Student: The target is bacterial gamma-glutamylcyclotransferase: MPAYYFAYGSNMNLELMKERCGSIWKVVGIGYVEGYELVFDGYSSFWSGAVANIVKNPKERVWGVVYEFSSEDEIRRCLDSYEGAPMVYDLQDLEVFIPEKGVKIPAKAYVRKELKERGKPSKKYLETLIKGAEENGLPKEWMAHLKKYFD

The starting minibinder is: NKEKEERKKLYLQLVKYQLERFYPELSEEKVQIIIEKMKEYIEEIVKEDTWEERKQVALRVMEEAKKEFPEEIAKVIQKLLQNLINMDQPT

Predicted complex (target, then binder):
């Protein structure tokens, strides 16, 4: 049975997704999860800054890209190592609303297992996220939201 | 230091997880051989402070594993080392 992966961080970038997972995925569309907010926390030595996470917030939503894989195992086979799963991040079940299709679908997203202190994402990291958001056509309001982290 | 000790523990947890999840066909004896060697490689890798330096150590020990182990075991070790390099590039 297919599995749906919701990317809200660097894996929104299609070039990066191809590098990490090859051609075993396809884009379903863009969507959002209600009741979560995007934060930047922890620290990545590669990215040189805090990196994306989502935390519960009933007043907010997080936009991202929905990918289809043939199974959850195919998601984990290529992405667990990048996410340090299941120790650093791990897959959680979420409902994603896809406006173009008018439906909610069950999806999986990597969410940090332990709360970490908020921090500033690096310019390189933010540019990667923004490129992914732009190339997939996420709302301009969401791109403006991401761009405010440059300062 | 604490950051290097935390990284070492995390790397080993990832190795054990990946062996269990993605290599269930390996005998317990082979798994133990791989774990003990990965512990040695992890010690060398975590001495370095940057991702670039750790990547270079990982690439070197990949070549050493090709020379030391049969192809079956060497391929698993190489994949596990690549996965450690990947881990510093989170979402």
């Amino acid at each position: 049975m297919p599995a749906y992966y919701f990317a809200y961080g660097s894996n929104m970038n299609l070039e990066l997704m191809k590098e990490r997972c090859g051609s075993i995925w396809k884009v379903v569309g863009i969507g959002y999860v209600e009741g979560y907010e995007l934060v930047f926390d922890g620290y990545s030595s590669f990215w040189s800054g805090a990196v994306a996470n989502i935390v519960k917030n009933p007043k907010e939503r997080v936009w991202g890209v929905v990918y289809e894989f043939s199974s959850e195992d195919e998601i984990r086979r290529c992405l667990d190592s990048y996410e340090g799963a299941p120790m650093v991040y791990d897959l959680q079940d979420l409902e994603v609303f896809i406006p173009e299709k008018g439906v909610k679908i069950p999806a999986k997203a990597y969410v940090r297992k332990e709360l970490k202190e908020r921090g500033k994402p690096s310019k390189k990291y933010l540019e990667t996220l923004i490129k992914g958001a732009e190339e997939n056509g996420l709302p301009k309001e969401w791109m403006a939201h991401l761009k405010k982290y440059f300062d | 230091n604490k950051e290097k000790e935390e990284r070492k523990k995390l790397y080993l947890q990832l190795v054990k997880y990946q062996l269990e999840r993605f290599y269930p066909e390996l005998s317990e004896e082979k798994v133990q051989i791989i774990i003990e060697k990965m512990k040695e490689y992890i010690e060398e890798i975590v001495k370095e402070d940057t991702w670039e330096e750790r990547k270079q150590v990982a690439l070197r020990v990949m070549e050493e594993a090709k020379k030391e182990f049969p192809e079956e075991i060497a391929k698993v070790i190489q994949k596990l080392l690549q996965n450690l390099i990947n881990m510093d590039q989170p979402t």

Tutor: All structures and outcomes here are computed predictions, untested by experiment.

Student: The first step is N86L/D88N, in binder helix 4. N86 hydrogen-bonds to target S81 and Y82, and D88's backbone to target S44. Will this variant bind worse?

Tutor: Yes, it is predicted to. L86 keeps the packing without the hydrogen bonds, and N88 only grazes the target. Losing polar contacts probably costs it.

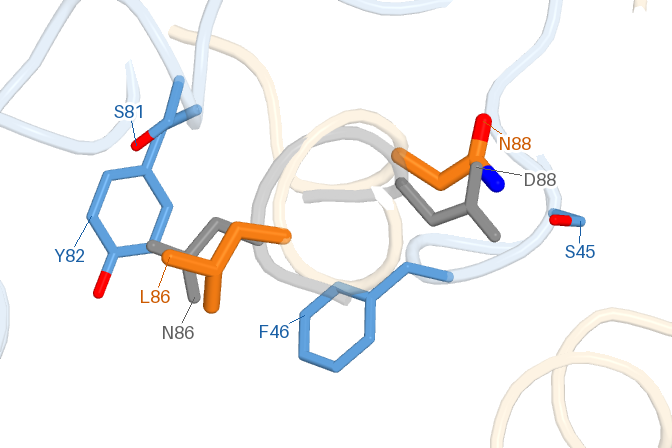
N86L/D88N near target S45, F46, S81 and Y82, with old side chains gray, new ones orange and target residues blue. Here and below, any dashes link polar atoms that lie close in one sampled model; a bond that most other predictions lack is treated as absent in the text.

Student: In helix 1, L14 packs against target M87, E20 has no steady partner, and R21 forms a salt bridge with target D73. Does L14N/E20K/R21Y outperform the baseline?

Tutor: No, it underperforms in the model. Y21 hydrogen-bonds to D73 without the charge pairing, and polar N14 leaves M87. Either loss could matter.

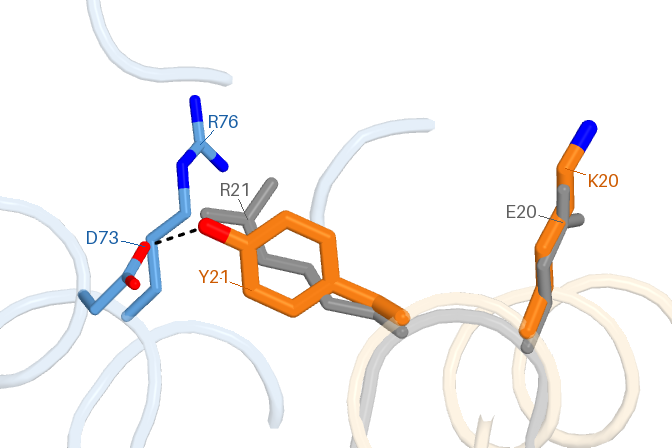
R21Y/E20K with target D73 and R76.

Student: Binder L10 and Q13 also touch target M87, L10 reaches target V88, and F22 lies against target R76 and R77. Is L10V/Q13R/F22M better or worse?

Tutor: Far worse, by prediction. R13 still meets M87, but shorter V10 hardly reaches V88 and M22 has no steady contact. Helix 1 seems to need that hydrophobic bulk.

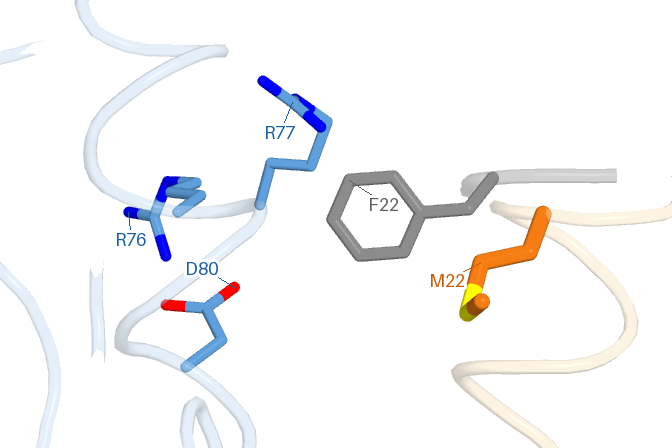
F22M with target R76, R77 and D80.

Student: I'm worried Y17L/N83T/D88I might wreck binding. Binder Y17 bonds to target D80 and packs on P86, while N83 touches target S81 and D88 bonds to S44. Should I be?

Tutor: Yes, predicted binding worsens greatly. No reliable pose emerges, so contacts cannot identify the culprit.

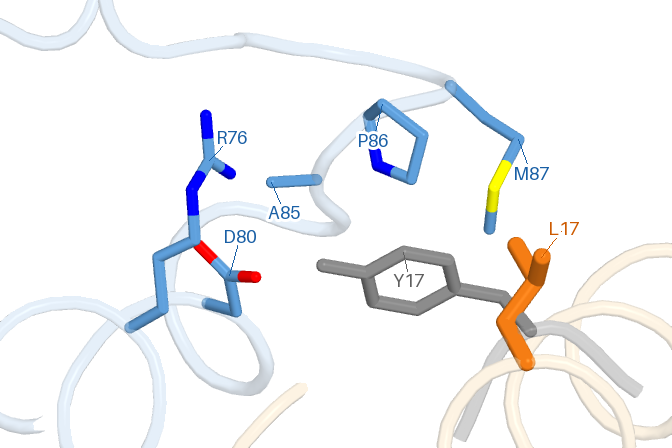
Y17L with target R76, D80 and P86.

Student: W51, in binder helix 3, rests on target F46. Is Q13E/E20K/W51H, which also alters Q13's contact with target M87, harmful or helpful?

Tutor: Harmful, in the model. E13 and H51 keep those partners, though binder D88 loses its bond to target S44. The contacts give no clear cause.

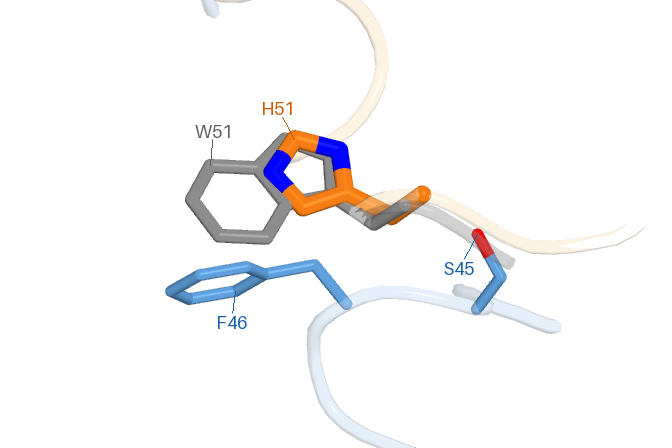
W51H with target S45 and F46.

Student: Should I expect a boost from N83L/N86Y? Both asparagines touch target S81, and N86 bonds to it and to Y82.

Tutor: No, expect a decline. Y86 only packs on Y82, and binder M87 loses its backbone bond to S81. A small polar residue may fit position 86 better.

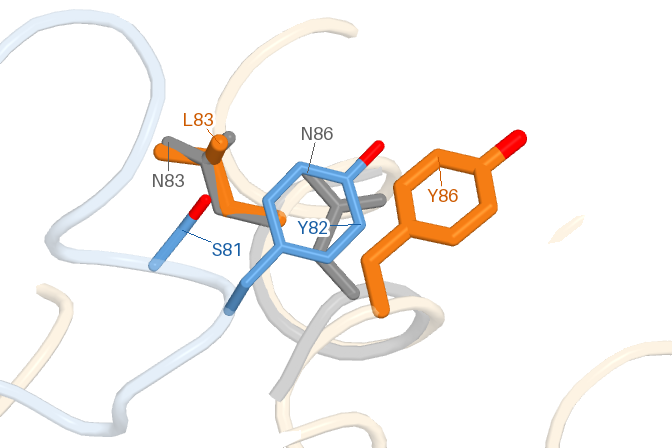
N86Y/N83L with target S81 and Y82.

Student: Binder Q18 grazes target D80 and S81. Q89, in the tail, packs on target F46 and Y82, its backbone bonding to R20. Will Q18M/N86V/Q89F, again replacing N86, bind worse?

Tutor: Yes, according to the prediction. V86 and F89 still pack, but their hydrogen bonds vanish, as do backbone bonds from binder M87 and P90. Greasy contact apparently cannot replace that network.

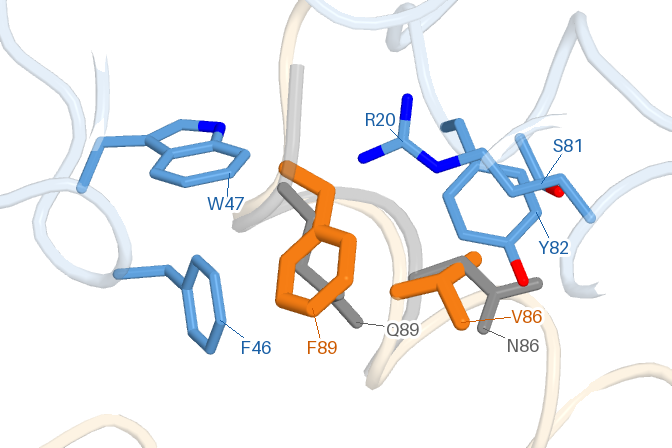
Q89F/N86V with target R20, F46, S81 and Y82.

Student: R21E/W51H changes the partners of target D73 and F46. Does it beat the baseline?

Tutor: No, it is predicted to underperform. H51 still touches F46, but E21 puts a negative charge beside D73, plausibly turning attraction into repulsion.

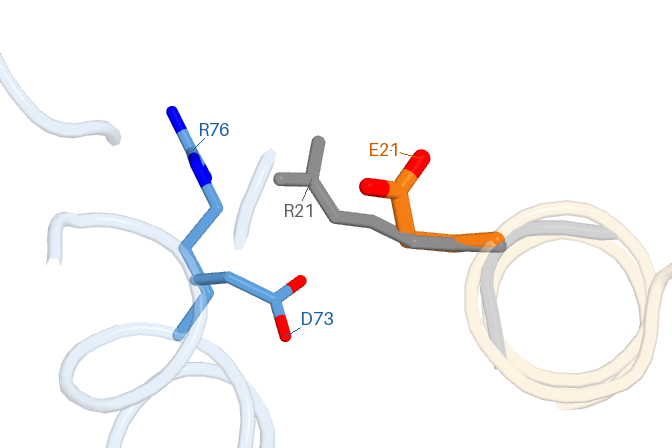
R21E with target D73 and R76.

Student: Binder Q18 makes only glancing contact, and Y41, in helix 2, nothing steady. Terminal T91 bonds to target E83 and Y125. Is Q18R/Y41H/T91Q better or worse?

Tutor: Better, by prediction, so this becomes the baseline. R18 bonds to target R77's backbone. Q91 keeps its backbone bonds and adds hydrogen bonds to target Y8 and the Y110 backbone. Longer polar side chains probably reach new partners, though neither swap is isolated.

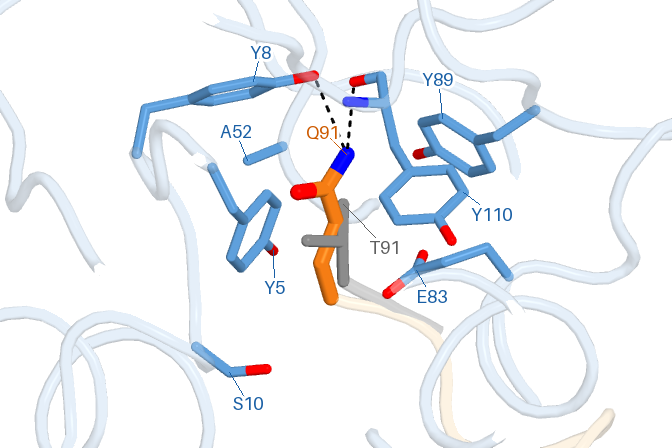
T91Q with target Y8, E83, Y89 and Y110.

Student: Should I worry about Q13E/L14A/Q91T? Binder Q13 and L14 touch target M87, and Q91 has those new bonds.

Tutor: Yes, binding is predicted to worsen. A14 scarcely reaches M87, and T91 gives up target Y8 and Y110. Both shortened side chains may contribute.

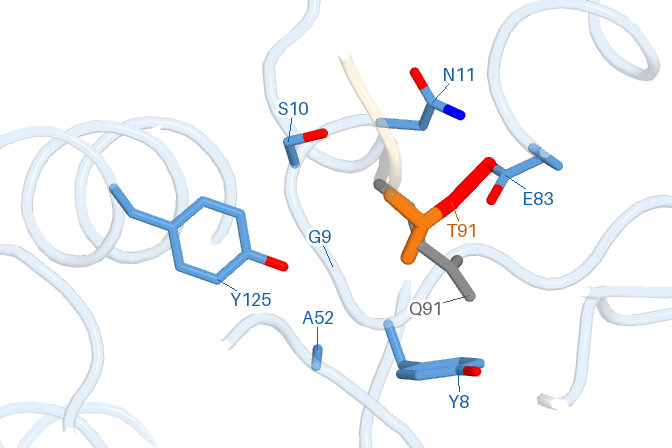
Q91T with target Y8, E83 and Y125.

Student: Is Y17K/L81V harmful or helpful? Binder Y17 touches target D80 and P86, while L81, in helix 4, has no steady partner.

Tutor: Helpful in the model, and both swaps carry forward. K17 keeps P86 but loses the D80 bond. Elsewhere, binder N83 and D88 gain hydrogen bonds to target S81 and S45. A subtle resettling may explain it, but the cause is unclear.

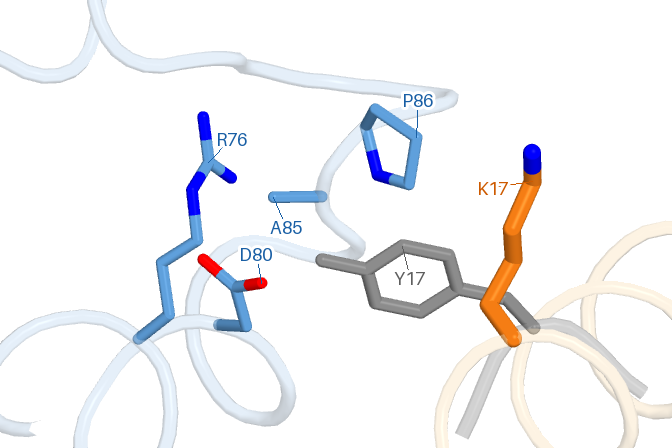
Y17K with target D80 and P86.

Student: Now binder Q13 touches target M87, L14 touches S81, and K17 touches P86. Should I expect a boost from Q13E/L14F/K17Y?

Tutor: No, expect a decline. F14 spreads across target D80, S81, A85 and M87, and Y17 regains D80, but binder R54, N83 and Q89 lose hydrogen bonds. Those losses may outweigh the packing.

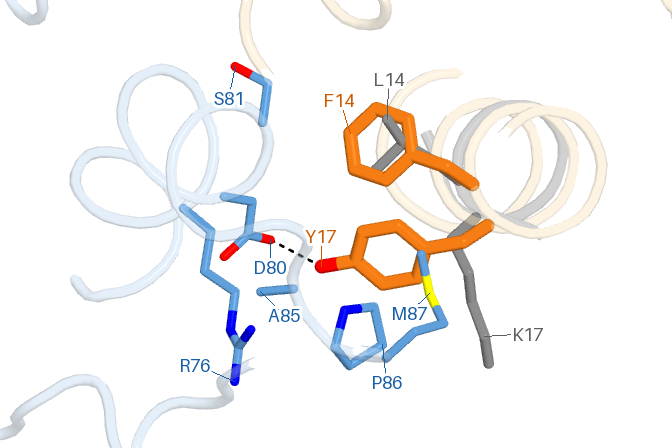
L14F/K17Y with target D80, S81, A85, P86 and M87.

Student: Will K17Y/R18Q/R21Y bind worse? These binder residues currently meet target P86, R77 and D73, respectively.

Tutor: Yes, the model says so. Y17 bonds to target D80, but Q18 loses the R77 backbone and Y21 trades the salt bridge for a hydrogen bond. The arginines probably suit this helix better.

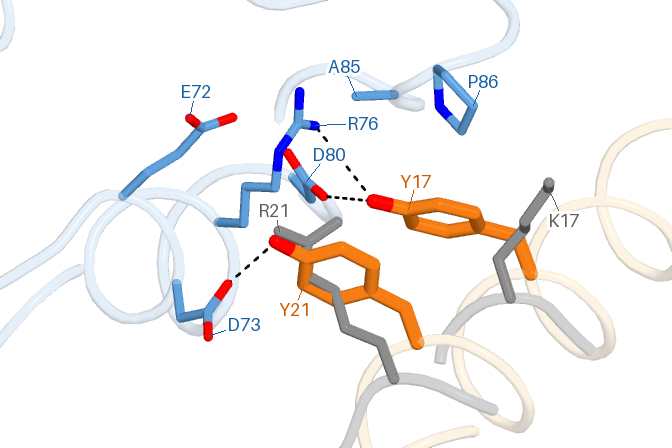
R21Y/K17Y with target D73, R76, D80 and P86.

Student: Binder K79 has no steady partner, P90 meets target S44 and W47, and Q91 bonds to target Y8, S10, E83, Y110 and Y125. Does K79F/P90Y/Q91T outperform the baseline?

Tutor: No, it is predicted to be far worse. Y90 makes many new contacts, but T91 loses Y8, S10 and Y110, and binder R18 lets go of target R77. Proline's rigidity may help position the last residue.

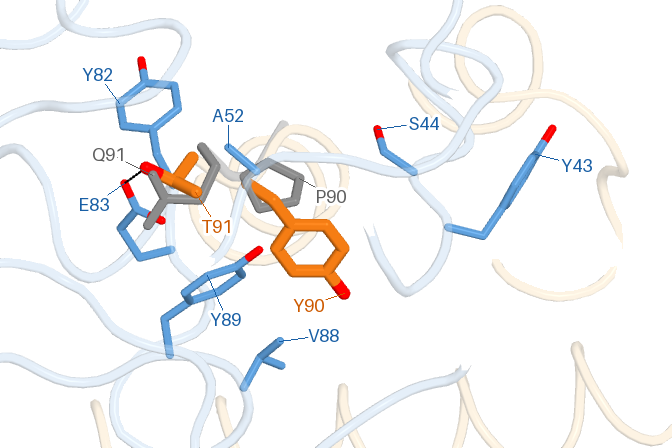
Q91T/P90Y with target S44, A52, Y82, E83 and Y89.

Student: Binder L14, K17 and W51 pack on target S81, P86 and F46, and W51's backbone bonds to S45. Is L14F/K17Y/W51H better or worse?

Tutor: Better, by prediction, making it the baseline. F14 covers target D80, S81, A85 and M87, Y17 bonds to D80, and H51 keeps F46. The same aromatic pair lost alongside Q13E, so keeping Q13 or adding H51 makes the difference. W51H appeared in two losing variants, so its own value is uncertain.

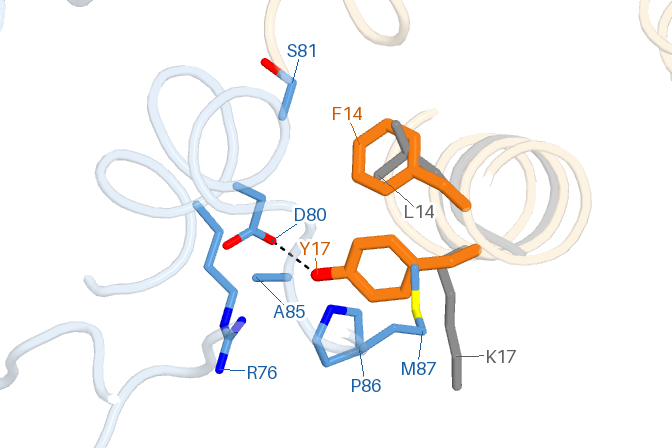
L14F/K17Y with target D80, S81, A85, P86 and M87.

Student: Should I worry about Y17N/R21M/H51Y? The old residues hold target D80, D73 and F46, respectively.

Tutor: Yes, predicted binding drops sharply. The pose shifts: M21 moves to target C21, R77 and C78, and binder L10 and Q13 leave target M87. Removing two polar anchors together may let helix 1 slide.

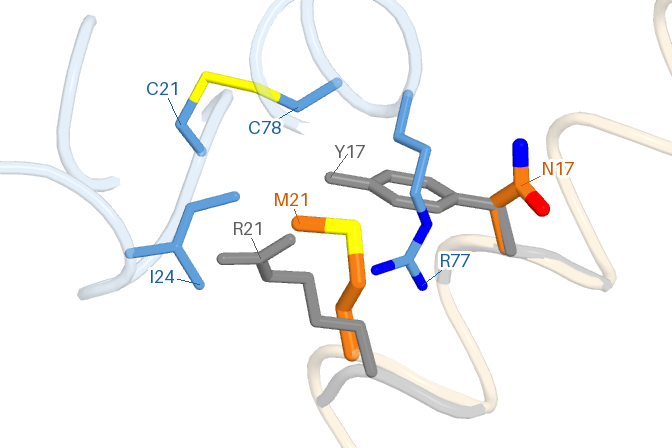
R21M/Y17N with target C21, R77 and C78, the old binder laid onto the new pose.

Student: Binder F22 packs on target D73, R76 and R77, and N83 on target S81. Is F22Y/N83V harmful or helpful?

Tutor: Harmful, in the model. V83 keeps S81, but Y22 only brushes the target and binder Y17 loses its D80 bond. The added hydroxyl may fit poorly.

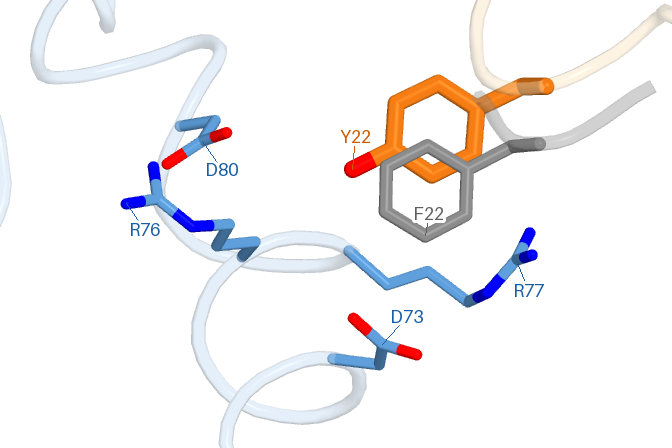
F22Y with target D73, R76, R77 and D80.

Student: Which design is best overall?

Tutor: The one carrying L14F/Q18R/Y41H/W51H/L81V/T91Q, predicted to bind far better than the start, with a confident interface: NKEKEERKKLYLQFVKYRLERFYPELSEEKVQIIIEKMKEHIEEIVKEDTHEERKQVALRVMEEAKKEFPEEIAKVIQKLVQNLINMDQPQ

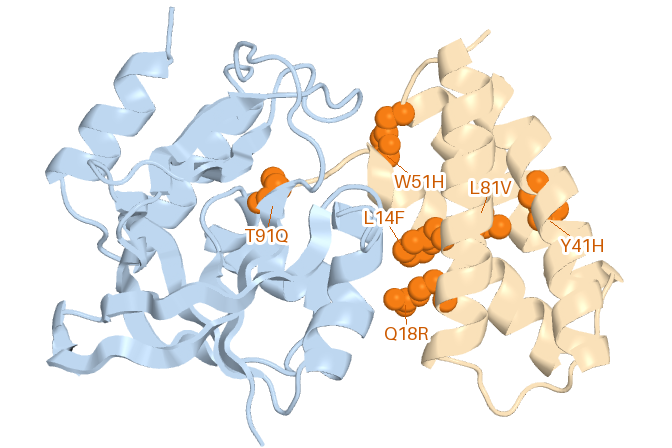
The final complex, target pale blue and binder pale orange, with side chains that differ from the start as orange spheres.

Student: What does this target want from a binder?

Tutor: In helix 1, the predictions favor hydrophobic bulk: L10 and F14 around target M87, and F22 against target R76 and R77. They favor R21 pairing with target D73 and R18 reaching the nearby backbone. Position 17 packs on target P86 as either tyrosine or lysine, depending on context, and a ring at 51 meets target F46.

At the binder's far end, they favor hydrogen bonding: N86 to target S81, the backbone from 87 to 90 along the surface, and Q91 reaching target Y8 and Y110.

They disfavor glutamate at 13 or 21, smaller residues at 10 or 14, bulky or greasy replacements for N86, and replacing F22 or P90. Every step combines swaps, so these individual preferences remain inferences.